# Redesigning a nanobody against a Burkholderiales cupin protein

Our target is the (S)-ureidoglycine aminohydrolase cupin domain-containing protein from Burkholderiales.

Target sequence: MSIQKLESSSVAPTHTLPDWGAVGLPLGEPVCQLRGQKMVLPLNNQPEVGLWECSPGRFRRQVVSAETMHVLSGDAVFTPDGGAPVALCQGDVYFFPANTTGEWEIRSTMRKVYVLFKQD

Starting nanobody, numbered sequentially along the chain: DVQLVESGGGLVQAGGSLRVSCAASGRTSSIKIMGWFRQAPGKEREFVAAIVWSGGTTYYADSVKGRFTISRDSAKNTVYLQMNSLKPEDTAVYYCAASNDSRLYLFKGPSFYDYWGQGTQVTVSS

Backbone model:
Amino acid sequence: MSIQKLESSSVAPTHTLPDWGAVGLPLGEPVCQLRGQKMVLPLNNQPEVGLWECSPGRFRRQVVSAETMHVLSGDAVFTPDGGAPVALCQGDVYFFPANTTGEWEIRSTMRKVYVLFKQD
Amino acid sequence: DVQLVESGGGLVQAGGSLRVSCAASGRTSSIKIMGWFRQAPGKEREFVAAIVWSGGTTYYADSVKGRFTISRDSAKNTVYLQMNSLKPEDTAVYYCAASNDSRLYLFKGPSFYDYWGQGTQVTVSS
């Protein structure tokens, strides 16, 4: 197994990232548009690592897996269900525990590197 | 791995109905969501409907709401798409898709789905 790389993750133009479509659970308009690129990993029990980019808008997050996020650019607020809003800022790393549900507000196009822990 | 096999496509007159089905086999216990996409000639593959395996929550593209119904039979690992009030613009190859991924805000994008069927043709004549 060789070392894997996400090329140009912080500087690649948006239009060069694979299209991931409109967000599935939008909360009004504008509807967030997603782009991203997964690392190619041969092992199913390895965490997923990838690049994620999201245009402005609001949507619901429902994710069973835990996720670490490193914000490369942009800004957003995540409000956990029943909790206080959390501002996500460029340069910071955030850990979202398993089964974190809530609402994203993407205020300017946000790009992150993520690690998703996909264990059953 | 997971294998998906569609069936039930065919030719139908506008205003008519058709039901397609998709049977999943293999390592199906990890499937979190199944859905249907369609692709008309010269167009990109577009989302049609999805069903979350646990609990059975359903989602639909705006263009099919009120006309199409997705359902599942958990015992048979099968999903169905009931298509009513069919229009010529519904003509497409319909693809079944499945994902082990729990990030439900991604379900409208084809990249979310790990497993795909071969597709079944639905043709709606005017």

Every structure here, and every verdict on binding, is computed rather than measured.

## 1. Mutant G109->Q

We begin in the binder's CDR3 loop with G109->Q, and predicted affinity sinks below that of the starting design. The glycine only grazes target W20. Glutamine brings a longer, polar side chain, but the mutant has no reliable pose to show us what goes amiss.

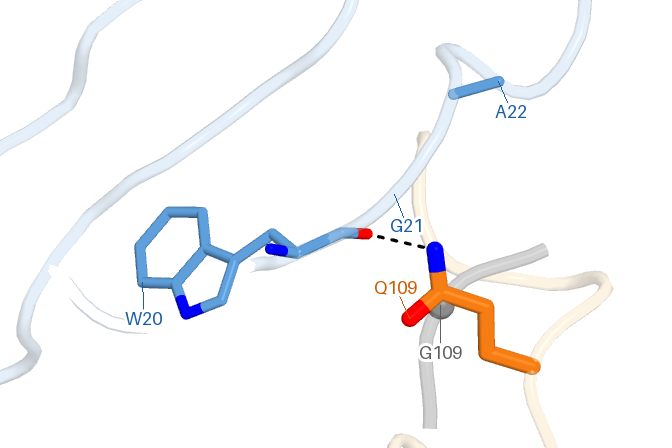
G109->Q, with the old residue in gray, the new one in orange, and target W20, G21 and A22 in blue. Only one of the repeated predictions is pictured each time, with dashes for its possible hydrogen bonds; some don't hold up in repeat predictions, and the text doesn't count them.

## 2. Mutant Y105->W

In the presence of Y105->W, also in CDR3, modelled binding appears greatly diminished. The tyrosine nestles among target V23, L34, F59, R61 and V63, hydrogen-bonds to W52, and pairs its backbone with that of G24. Tryptophan yields no convincing complex, perhaps because its double ring is too large for that space.

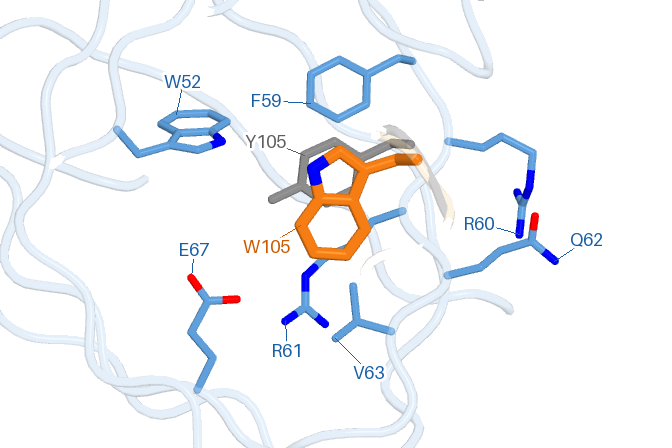
Y105->W laid onto the earlier pose, with target W52, F59, R61 and V63.

## 3. Mutant R103->S

With R103->S in place, the binder is predicted to fall far short of the starting design. Consider what this CDR3 arginine does. Although it lies near the target's positive K38, it forms a salt bridge with E48 and rests against V63, Y114 and L116. Serine has neither the charge nor the reach, which may be why the mutant cannot be placed with confidence.

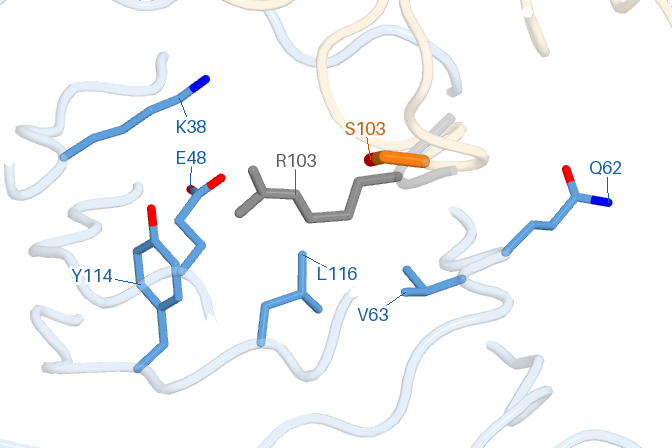
R103->S laid onto the earlier pose, with target K38, E48, V63, Y114 and L116.

## 4. Mutant D101->A with Y105->F

Our calculations indicate that D101->A and Y105->F together strongly disfavor complex formation. Alanine removes a negative charge near target E48, which sounds helpful, while phenylalanine removes the hydroxyl that presumably bonds to target W52. We may suspect the hydroxyl, but with two CDR3 replacements and no dependable pose, we cannot assign the blame.

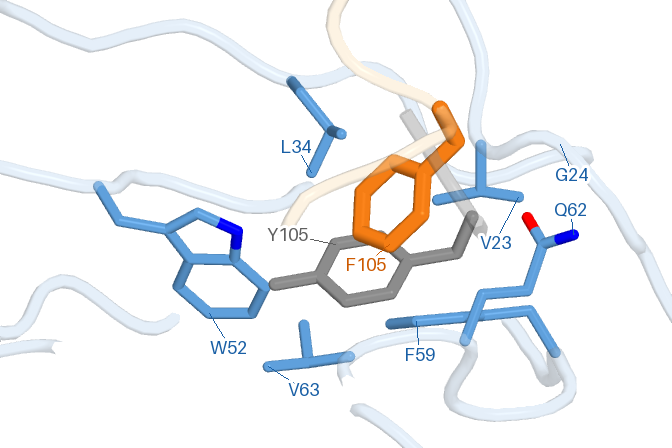
Y105->F, with target V23, L34, W52, F59 and V63.

## 5. Mutant L106->S with F107->D

In the mutant carrying L106->S and F107->D, the predicted bond with the target is far weaker than at the start. In CDR3, the leucine skims target W20 and L34, and the phenylalanine lies against target G24 and L25. Polar side chains plausibly suit this greasy surface poorly, though the pose is uncertain and the two effects cannot be separated.

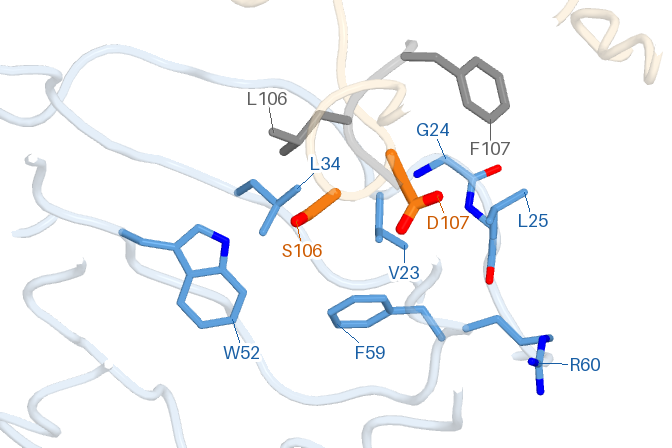
L106->S and F107->D laid onto the earlier pose, with target G24, L25 and L34.

## 6. Mutant K32->N

Now to CDR1, where the K32->N mutant's computed affinity rises far above the starting design's. The lysine has no lasting contact, and the asparagine only brushes target V64.

The larger changes are elsewhere. Binder Y59 gains a hydrogen bond to target Q62, binder D101 a salt bridge to target K38, and binder S102 a backbone hydrogen bond with target V64, while binder S111 leaves target W20. Removing a long, charged side chain may let CDR3 settle more snugly. We carry N32 forward.

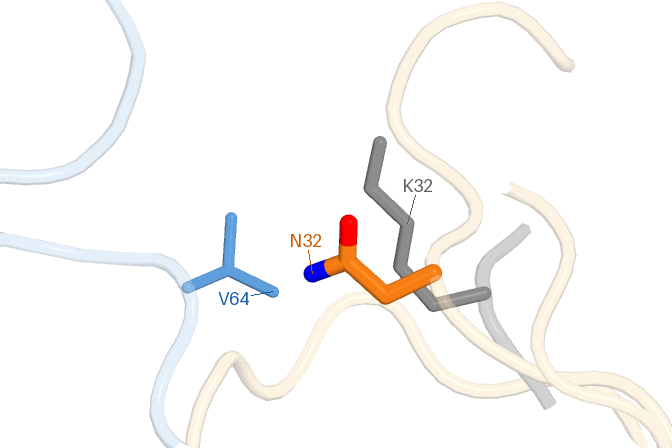
K32->N, with target V64.

## 7. Mutant S102->W with F112->G

In the presence of S102->W and F112->G, both in CDR3, predicted binding appears much weaker than in the best design so far. The serine fits against target V64 and S65 and hydrogen-bonds to both. Tryptophan leans on target Q62 and V64 without those bonds, while binder position 112 has no stable contact before or after.

The pose shifts, and despite new polar contacts, binder Y59 loses target L25 and Q62, and binder D101 loses its salt bridge. The tryptophan's bulk or the glycine's flexibility could be responsible.

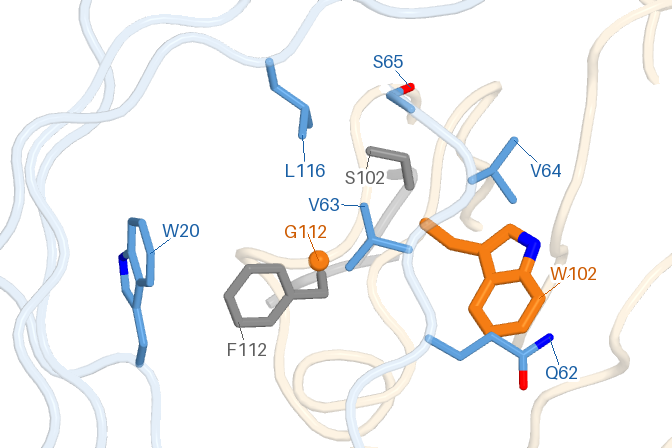
S102->W and F112->G, with target W20, Q62, V64 and S65.

## 8. Mutant L106->G with F112->Y

With L106->G and F112->Y in place, the binder is expected to underperform the best design so far by a wide margin. Beforehand, the leucine rests on target L34 and the phenylalanine has no regular partner. Afterward, no trustworthy pose emerges. Glycine may loosen CDR3, but we cannot rule out the tyrosine.

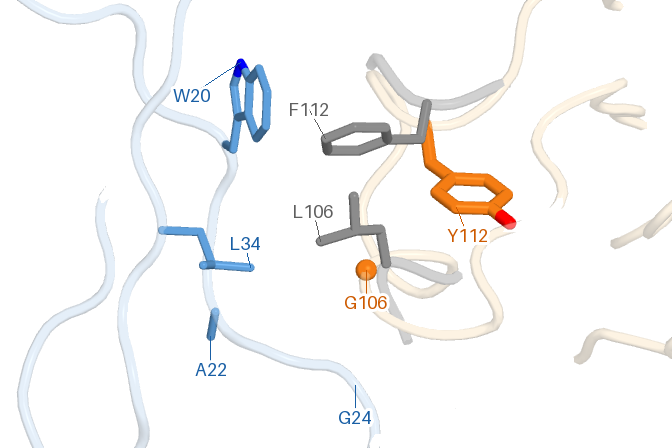
L106->G and F112->Y laid onto the earlier pose, with target W20, A22, G24 and L34.

## 9. Mutant S99->M

Our calculations indicate that S99->M favors complex formation over the best design so far. Neither side chain, near the start of CDR3, holds a contact with the target, and binder L106 actually eases away from target L34. So the contacts don't explain the gain. We keep M99 alongside N32.

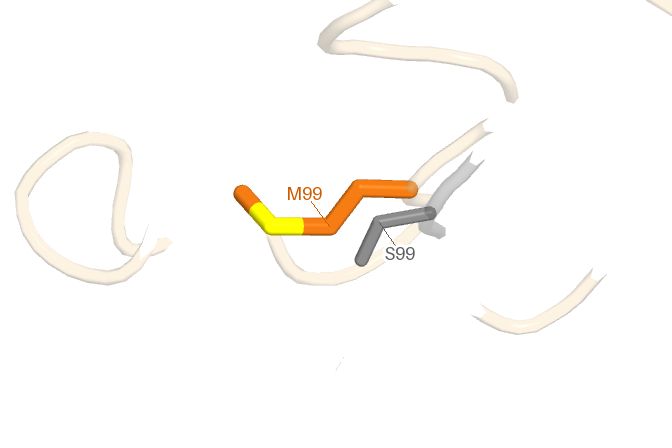
S99->M, with no target residue close enough to draw.

## 10. Mutant I33->M

In the I33->M mutant, the modelled bond with the target is about as strong as in the best design so far. This CDR1 position makes no sustained contact with either hydrophobic side chain, which fits a neutral result. We stay with isoleucine.

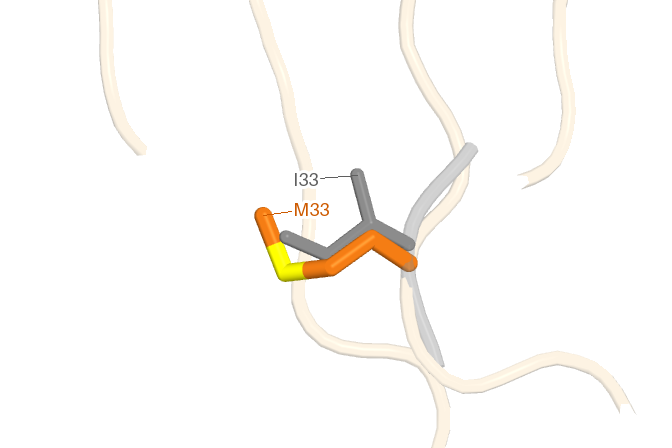
I33->M, with no target residue near enough to show.

## 11. Mutant L106->M

The L106->M mutant's predicted affinity drops far below that of the best design so far. Yet leucine only grazes target L34, whereas methionine presses against both W20 and L34. More contact, then, need not mean a better design. One possibility is that the branched leucine helps hold CDR3 in shape.

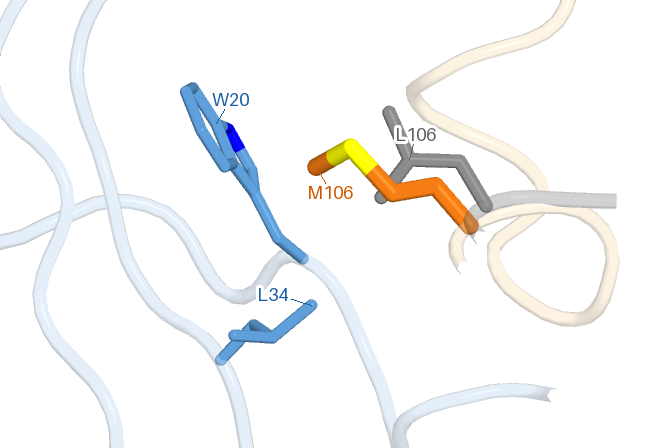
L106->M, with target W20 and L34.

## 12. Mutant G109->Q

In the presence of G109->Q, this time alongside N32 and M99, computed binding appears sharply diminished against the best design so far. The glycine has no persistent target contact here, and the mutant's placement is uncertain, so the contacts offer no explanation.

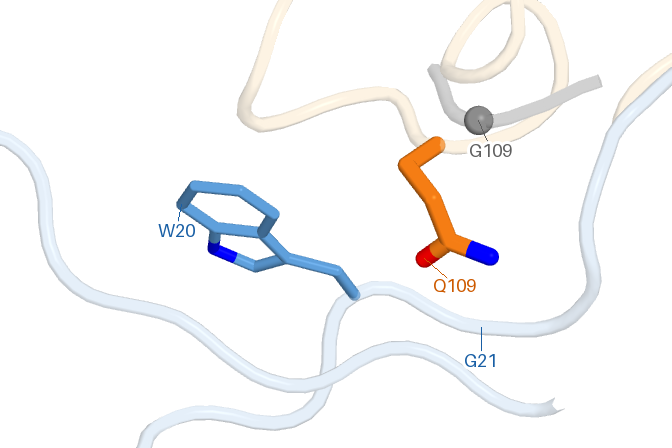
G109->Q, with target W20 and G21.

## 13. Mutant R103->Q with Y105->I

With R103->Q and Y105->I in place, the binder is predicted to trail far behind the best design so far. It also docks differently. The glutamine finds several target partners, including hydrogen bonds to W52 and E67, but cannot form arginine's salt bridge to E48. The isoleucine meets only target Q62, giving up the tyrosine's whole network. Either loss could matter.

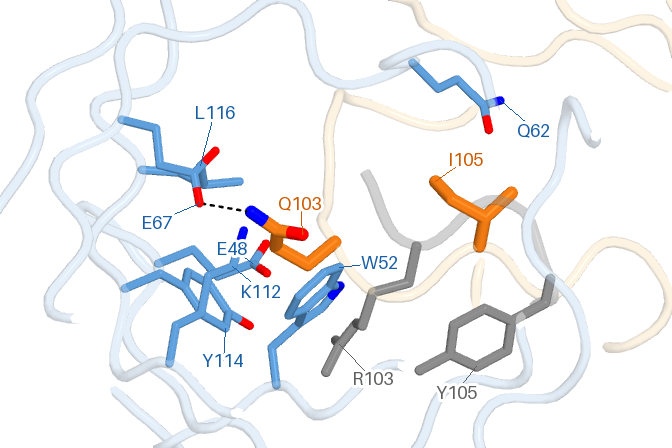
R103->Q and Y105->I, with the old binder laid onto the new pose beside target E48, W52, Q62, E67 and Y114.

## 14. Mutant F107->R

Our calculations indicate that F107->R heavily disfavors complex formation relative to the best design so far. The phenylalanine ring covers target G24 and L25, and arginine gives no credible pose. Mutants with either charge here have now fared poorly, suggesting that this patch prefers a nonpolar partner.

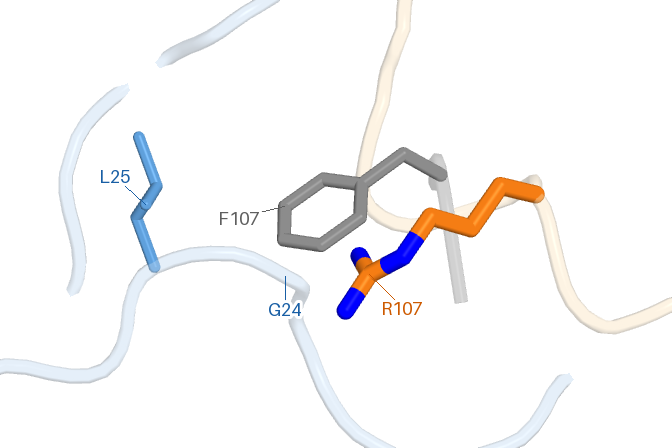
F107->R, with target G24 and L25.

## 15. Mutant N32->S

In the N32->S mutant, the predicted bond with the target is weaker than in the best design so far. Asparagine lightly touches target V64 and Q119, and the shorter serine keeps neither contact. So asparagine seems to offer something beyond the mere absence of lysine, and it stays.

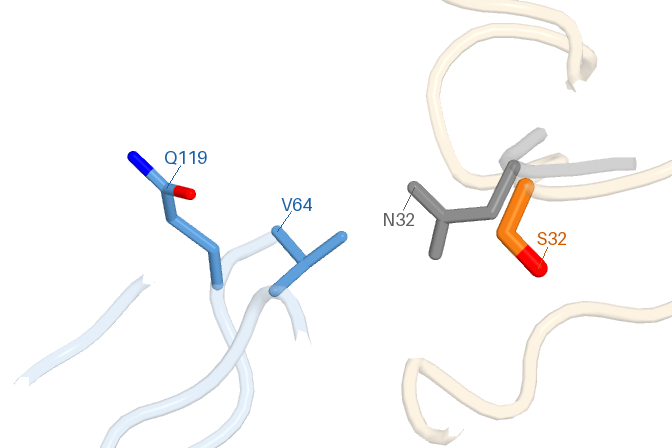
N32->S, with target V64 and Q119.

## 16. Mutant N100->Q with G109->Q

For the mutant combining N100->Q and G109->Q, computed affinity climbs above that of the best design so far. Neither old CDR3 residue has a steady partner. Now binder Q100 brushes target Q119, while binder Q109 lies against target W20 and G21 and hydrogen-bonds to the backbone of A22.

Remember that G109->Q alone does badly in this same background. Q100 therefore makes a difference, perhaps by reshaping the loop, though we never see it on its own. We carry both forward.

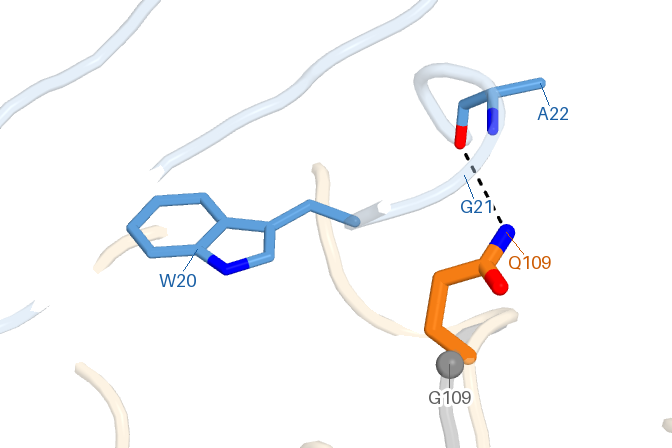
G109->Q, with target W20, G21 and A22.

## 17. Mutant Q109->I

In the presence of Q109->I, modelled binding appears diminished compared with the best design so far. Isoleucine still meets target W20 but loses G21 and the hydrogen bond to A22. Among other rearrangements, binder S102 trades its backbone bond with target V64 for a bond to the backbone of S65. The glutamine's amide seems worth having, and we retain it.

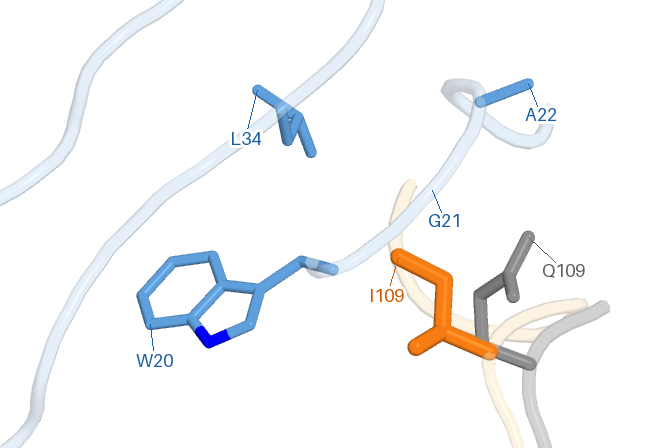
Q109->I, with target W20, G21, A22 and L34.

## What this target wants from a binder

The best design overall carries K32->N, S99->M, N100->Q and G109->Q. It is predicted to bind far better than the start, with a confidently modelled interface.

Final sequence: DVQLVESGGGLVQAGGSLRVSCAASGRTSSINIMGWFRQAPGKEREFVAAIVWSGGTTYYADSVKGRFTISRDSAKNTVYLQMNSLKPEDTAVYYCAAMQDSRLYLFKQPSFYDYWGQGTQVTVSS

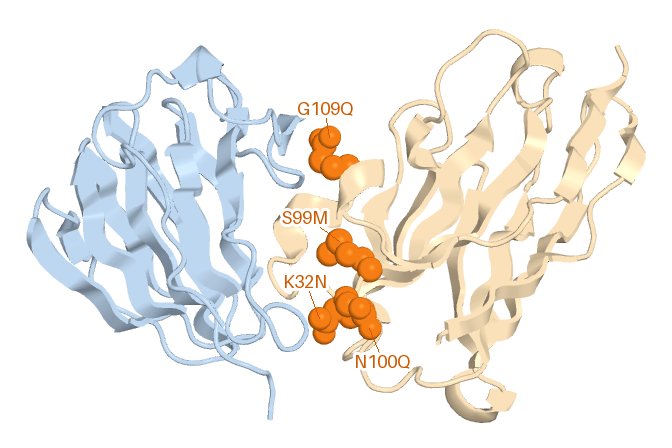
The whole final complex, with the target pale blue, the binder pale orange, and side chains that differ from the start as orange spheres.

The predictions favor an interface carried by CDR3, with binder Y59 assisting at target L25. They favor a long, positive arginine at 103 to reach target E48, a tyrosine at 105 to combine ring packing with a hydrogen bond to target W52, and a nonpolar phenylalanine at 107 over target G24 and L25. The binder's small S102 and nearby L104 add backbone hydrogen bonds to target V64 and Q62.

Around that core, the predictions favor the binder's N32, M99 and L106, although these have little or no target contact. Glutamine suits position 109, where it reaches the backbone of target A22, but it helps only in the company of binder Q100.

They argue against shortening binder R103, enlarging Y105, putting a charge at 107, or replacing L106 just to add contact. And they suggest judging each replacement together with the rest of its loop.